Substitutions in a Minibinder Against a YCII-Related Protein

The target is a YCII-related domain-containing protein from Actinomycetes.

Target sequence: MKYLILIQSNPQSLAVWETLTEQQRTDFGLGHLRLTEEMRETGVLVASEGLGDPALATQVSVRDGETITSDGPFAEVKEHLAGFYLIDVADLGEAVAWAAKTPDAAYTRVEVRPVLDMSGWEF

Starting binder sequence: SSVLEELEERVKEALSNMFFYYPNKGSDSEIAKRIMEKLLEKAEEFLEGGEDFSLSELIDYLQ

Here is the predicted structure of the unmutated complex.
Amino acid sequence: MKYLILIQSNPQSLAVWETLTEQQRTDFGLGHLRLTEEMRETGVLVASEGLGDPALATQVSVRDGETITSDGPFAEVKEHLAGFYLIDVADLGEAVAWAAKTPDAAYTRVEVRPVLDMSGWEF
Amino acid sequence: SSVLEELEERVKEALSNMFFYYPNKGSDSEIAKRIMEKLLEKAEEFLEGGEDFSLSELIDYLQ
Repeated sequence: MKYLILIQSNPQSLAVWETLTEQQRTDFGLGHLRLTEEMRETGVLVASEGLGDPALATQVSVRDGETITSDGPFAEVKEHLAGFYLIDVADLGEAVAWAAKTPDAAYTRVEVRPVLDMSGWEF
Repeated sequence: SSVLEELEERVKEALSNMFFYYPNKGSDSEIAKRIMEKLLEKAEEFLEGGEDFSLSELIDYLQ
């Protein structure tokens, strides 16, 4: 079954980052590097990406056939996806075990969300 | 060498994950560069000694 491990950027997580020493930030990076390698070696890693700064985002909508764009995130939105791991594991328990290994889980939290599975649907 | 080039590409791919969370403020870019340099330096030492290695083993040397 596929699960996303979702890492969010928000005021709390940014404040934590600002408190870290250079060594702690280095260990954070090495922690992600190690986790990615372990997932790859075990064969559970489907994909992972870190996302760019939310200020680089473009909002897109269509109204009356017209494409409308706006730069940056909405001012009132404080939670932004910062990155993800997409993994293929046996169950939620395994997904949680992998998520617990993220450096982010130790400082703040991460979210585990199952990918929609339509394999049992009848059409 | 092709071994170091492959390692560099693999590390770059994995290092994109270390910035999941934080906007780059220059210092984070330098941290990533420093990690890459240390990993490649250690890998080169293994290669000069005729030894095999894994990325996980290289990371252990940095921690």

All structures and binding effects described here are computed predictions, not experimental measurements.

When you put N17F+L62Y into the binder, predicted affinity for the target rises. In helix 1, N17 lies against target H32 and Y85 and hydrogen bonds to S48. F17 gives up that bond but reaches further, adding target I7, E49, G50, G83 and F84, a largely β-strand surface that seems to suit a flat, nonpolar ring. In helix 3, Y62 keeps the leucine's contact with target L30 and adds T26. Either substitution could supply the gain, and this mutant becomes the parent.

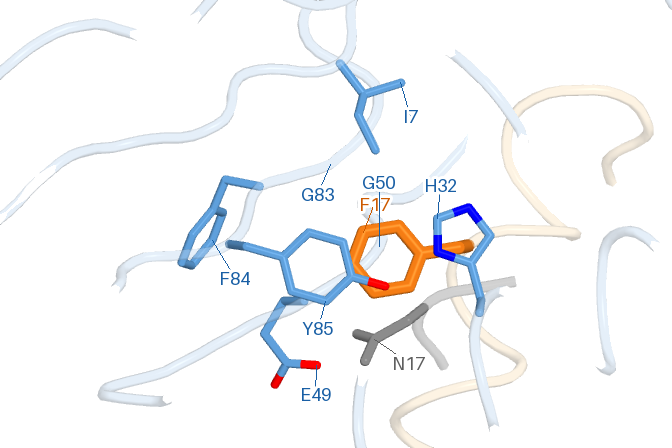
N17F beside target I7, H32, G50, F84 and Y85, with the old side chain gray, the new one orange and target residues blue. Dashes in these pictures mark polar contacts in a single prediction; a bond that most other predictions lack is treated as absent in the text.

After A14L+Y22D, predicted affinity is lower. In helix 1, L14 adds target T36 to the alanine's contact with L33. In the following loop, Y22 rests on target W17 and hydrogen bonds to R25, whereas D22 only grazes W17. Crowding by the leucine or the loss of the ring could be responsible, and neither substitution is kept.

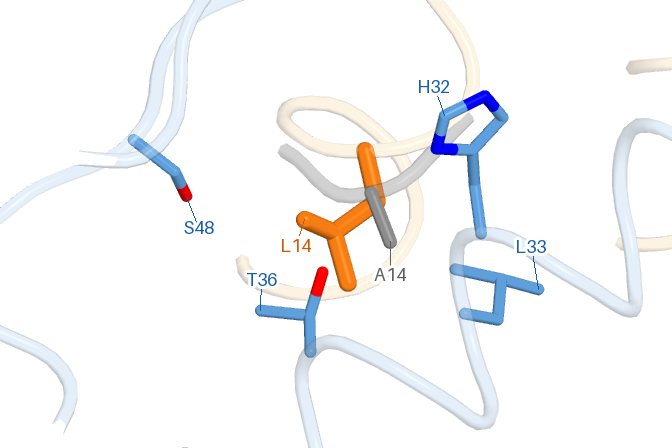
A14L with target H32, L33, T36 and S48.

The I31K+D60G mutant is predicted to bind far more weakly than the parent. In the parent, I31 of helix 2 sits against target E22, R25 and T26, and D60 of helix 3 forms a salt bridge with target R34. The mutant cannot be placed reliably on the target, so its contacts are unknown and the cause is uncertain.

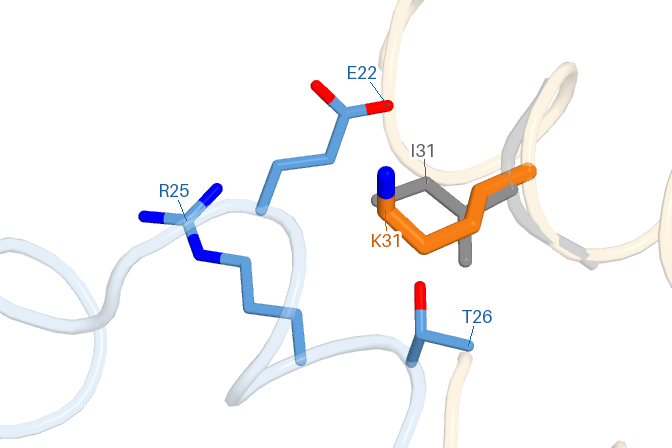
I31K with target E22, R25 and T26.

With L15W in the binder, predicted affinity falls. Both side chains meet target G29 from helix 1, so the indole finds no new partner, while binder L55 loses touch with target L33. The extra bulk may shift the way the helices sit.

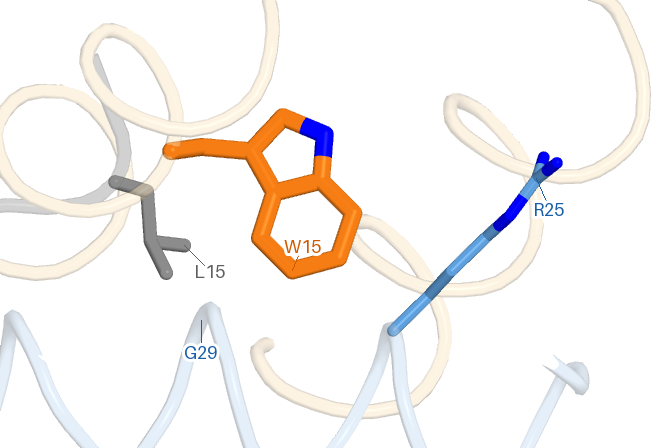
L15W with target R25 and G29.

After R10A+Y62I, computed affinity is lower. R10, in helix 1, forms a salt bridge with target E37, although it also lies near the positive R40; alanine makes no lasting contact. I62 loses target T26 and scarcely reaches L30. Both losses are plausible causes.

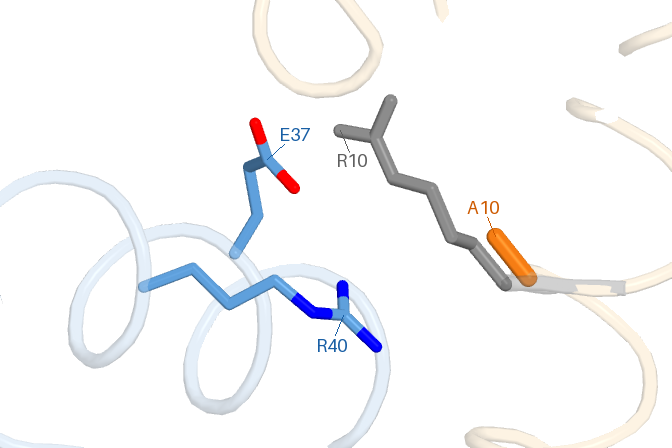
R10A with target E37 and R40.

The L15F mutant is a weaker predicted binder than the parent. Like tryptophan, phenylalanine meets only target G29. Glycine lets a neighboring helix approach closely, and the two results suggest that leucine fits this space better than an aromatic ring. The parent is still N17F+L62Y.

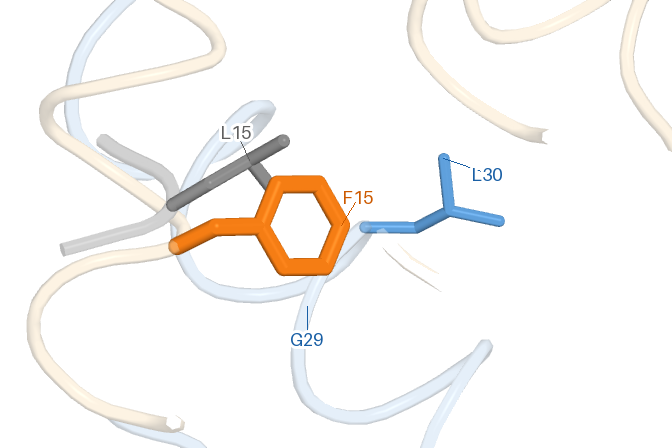
L15F with target G29 and L30.

When you introduce P23H+D60W, predicted affinity holds. Loop residue 23 trades target D53 for L14, and W60 gives up the salt bridge to target R34 with nothing in its place. Unless the histidine compensates, that bridge matters little, which casts suspicion on I31K in the earlier pair, though glycine could also destabilize helix 3. Neither substitution is kept.

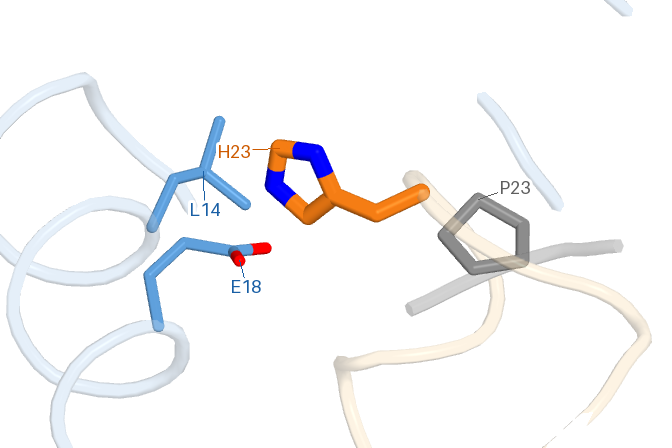
P23H with target L14 and E18, the old binder laid onto the new pose.

After Y21M, modelled affinity is about the same. In the loop, Y21 lies against target W17 and F28 and hydrogen bonds to D104. M21 keeps both aromatic neighbors and replaces the D104 bond with a backbone hydrogen bond to W17 and a contact with target Y107. The exchange appears even, and the parent stands.

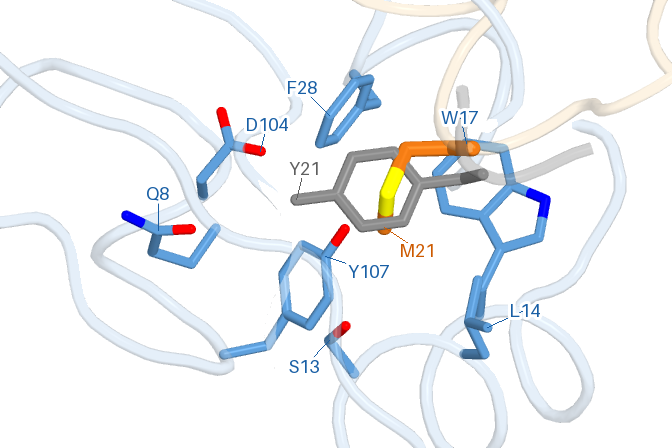
Y21M with target W17, F28, D104 and Y107.

The I59M+Y62L mutant is expected to bind more weakly than the parent. In helix 3, methionine meets the same target L33 and R34 as isoleucine, but L62 loses T26 and only brushes L30. This echoes Y62I and suggests that the tyrosine's reach is useful, although neither replacement is tested alone.

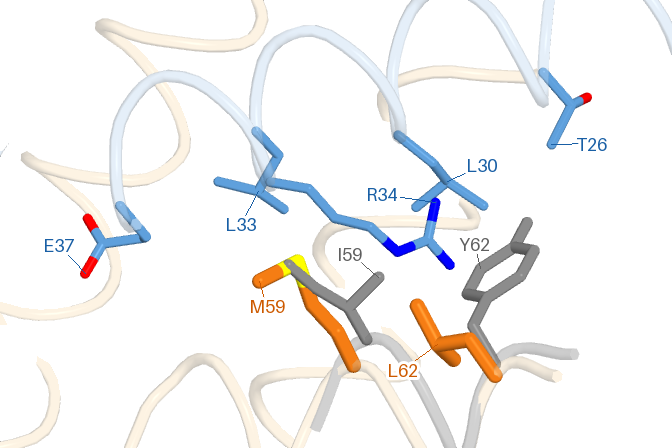
I59M+Y62L with target T26, L30, L33, R34 and E37.

With Y22M in the binder, predicted affinity holds. The tyrosine's contacts with target W17 and R25 disappear, and methionine finds no steady partner. The ring therefore seems dispensable, so the earlier decline with A14L+Y22D more likely reflects the larger leucine or the new negative charge. The substitution is not kept.

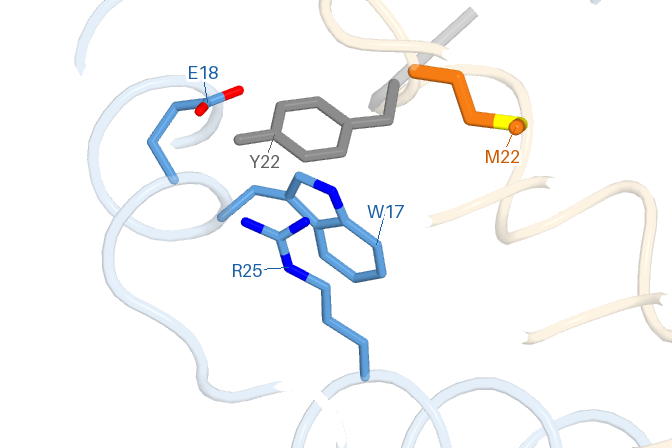
Y22M with target W17, E18 and R25.

After L55K, predicted affinity is lower. L55, in helix 3, lies against target L33 and E37, while lysine retains only E37 and forms no salt bridge with it. Nonpolar contact with L33 is apparently worth more than a positive charge near the glutamate.

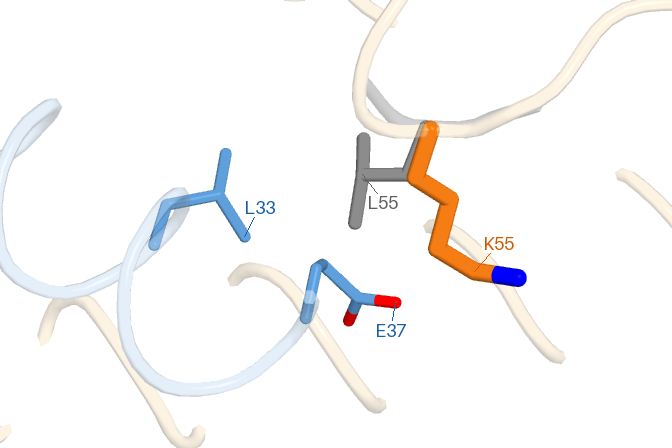
L55K with target L33 and E37.

The Y21Q mutant is a stronger predicted binder than the parent. Glutamine gives up target W17, F28 and the hydrogen bond to D104, and makes only a glancing contact with L14, so the contacts do not explain the gain. A smaller polar residue may let the loop settle more comfortably. Y21Q joins N17F+L62Y in the parent.

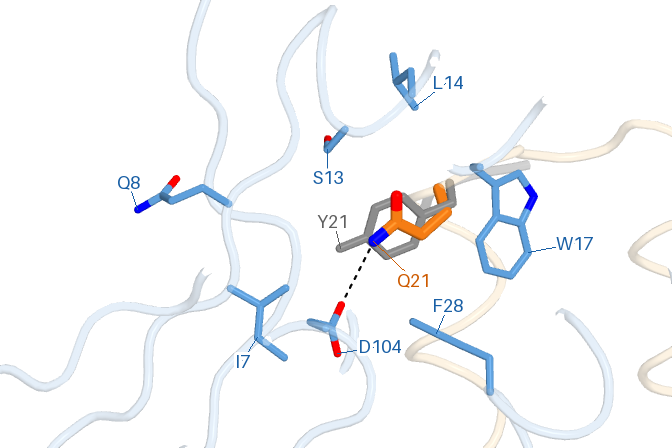
Y21Q with target L14, W17, F28 and D104.

When you put Q21N+I31M into the binder, predicted affinity falls. N21 hydrogen bonds to target S13 and rests on L14 and W17. M31 keeps target E22 and R25 but loses T26. Since the loop gains contacts, the loss of the compact, branched isoleucine is a possible cause, but the pair cannot establish it.

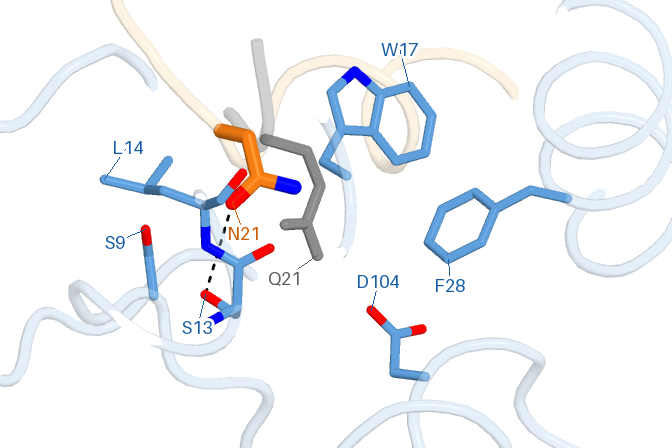
Q21N with target S9, S13, L14 and W17.

After L55I+Q63N, computed affinity is higher. I55 meets the same target L33 and E37 as leucine. At the binder's C terminus, N63 loses the glutamine's hydrogen bond to target D27 and lies only loosely near Q23 and D27. Binder R10 also comes to rest against target R40. No contact clearly accounts for the gain, and both substitutions pass into the parent.

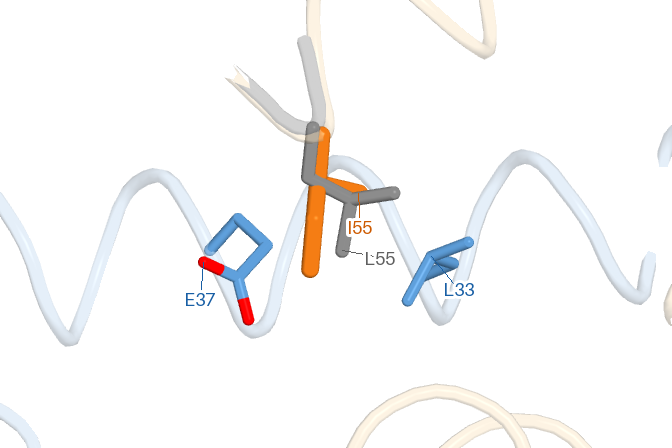
L55I with target L33 and E37.

The E13R+Y22G mutant is predicted to bind about as well as the parent. In helix 1, arginine turns an unfavorable approach to target E49 into a salt bridge. Y22, which in this parent lies on target D53 and P54, gives way to a glycine that hardly reaches D53. The effects may cancel or both be small, and neither substitution is kept.

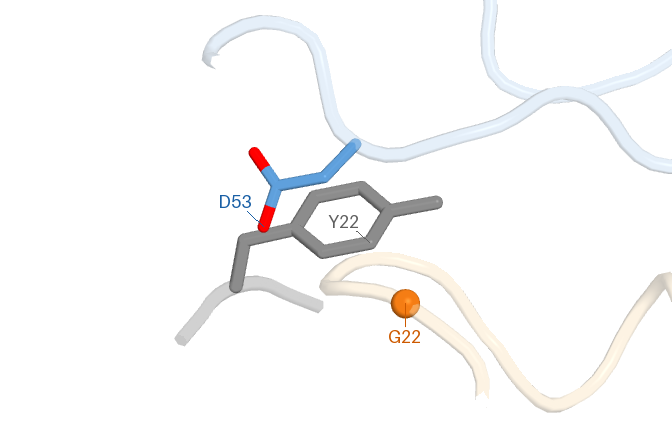
Y22G with target D53, the old binder laid onto the new pose.

With S16M in the binder, predicted affinity falls. S16, in helix 1, sits against target G50 and hydrogen bonds to its backbone. Methionine has no hydroxyl for that bond and only skims E49 and G50, while neighboring binder F17 also loses G50. A small polar side chain seems to suit this close approach to the strand.

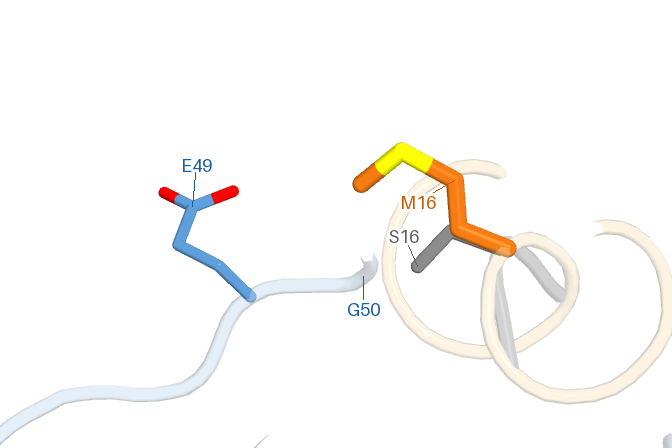
S16M with target E49 and G50.

After D28R+L39F, predicted affinity is much lower. D28, in helix 2, hydrogen bonds to target W17 and forms a salt bridge with R25. Arginine still touches W17 but loses both bonds and brings a positive charge near R25. Further along the helix, F39 lies against target L30 and L33, where leucine barely reaches L33. The charge reversal is the likelier cause, though the added bulk may contribute.

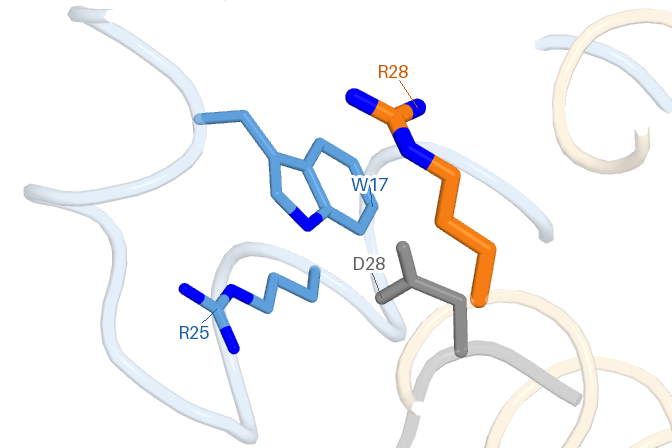
D28R with target W17 and R25.

The Q21N+N63K mutant matches the parent in predicted affinity. N21 keeps the contacts that Q21 now makes with target L14 and W17 and adds hydrogen bonds to S9 and S13, while K63 loses the faint contact with target Q23 and D27. Asparagine thus seems tolerated at 21, pointing again to I31M in the earlier pair. The parent is unchanged.

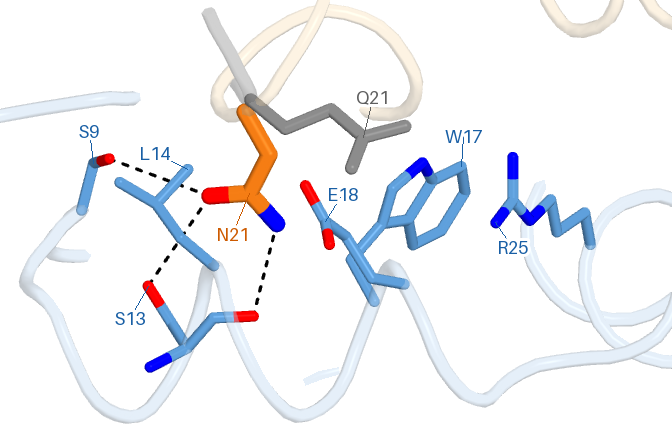
Q21N with target S9, S13, L14 and W17.

When you introduce E13K, predicted affinity holds. Lysine, like arginine, replaces the like-charge approach to target E49 with a salt bridge. Because this substitution stands alone, it suggests that the pairing is worth little, perhaps because water screens it. It is not kept.

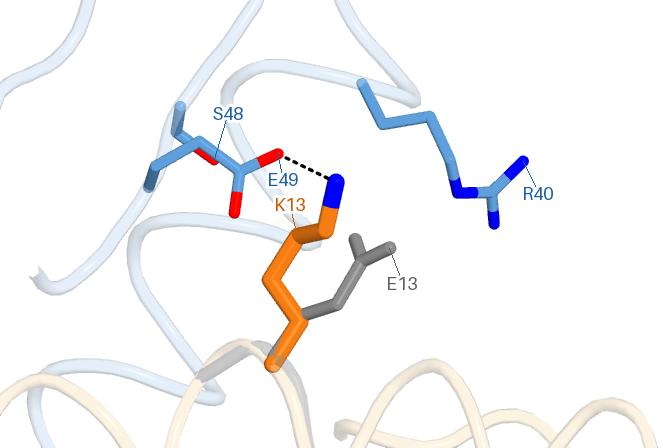
E13K with target R40, S48 and E49.

The best design carries N17F+Y21Q+L55I+L62Y+Q63N. It is predicted to bind far more strongly than the starting binder, and its interface is modelled with confidence.

Final binder sequence: SSVLEELEERVKEALSFMFFQYPNKGSDSEIAKRIMEKLLEKAEEFLEGGEDFSISELIDYYN

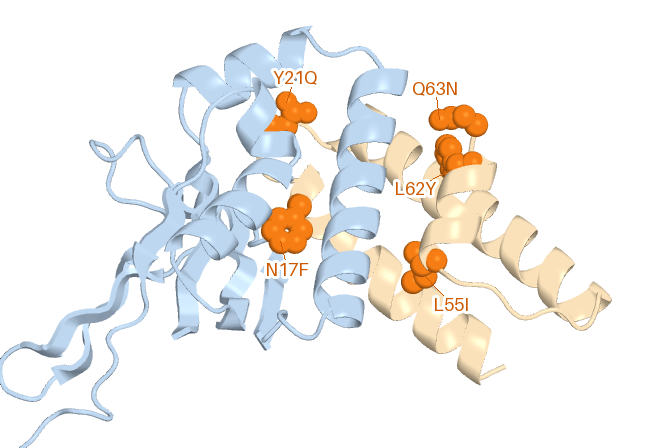
The final complex, with the target pale blue, the binder pale orange and side chains that differ from the start as orange spheres.

Against this target, the predictions favor a binder that covers both the strand surface around G50 and the helix running from E22 to R40. On the strands, they favor an aromatic ring at binder position 17, reaching target I7, F84 and Y85, beside a serine at 16 that bonds to the G50 backbone. Along the helix, they favor leucine at 15 against target G29, isoleucine at 31 against T26, branched nonpolar residues at 55 and 59 against L33, and tyrosine at 62 across T26 and L30. Binder D28, paired with target W17 and R25, and binder R10, paired with target E37, also appear worth keeping. Support for positions 10, 17, 28, 31, 59 and 62 comes only from paired substitutions.

In the binder's loop, glutamine is favored over tyrosine at 21, while position 22 can do without its ring. Salt bridges from positions 13 and 60 appear to add little. The predictions argue against aromatic bulk at 15, methionine at 16 and lysine at 55, and, less directly, against positive charge at 28 or 31 and smaller aliphatic side chains at 62.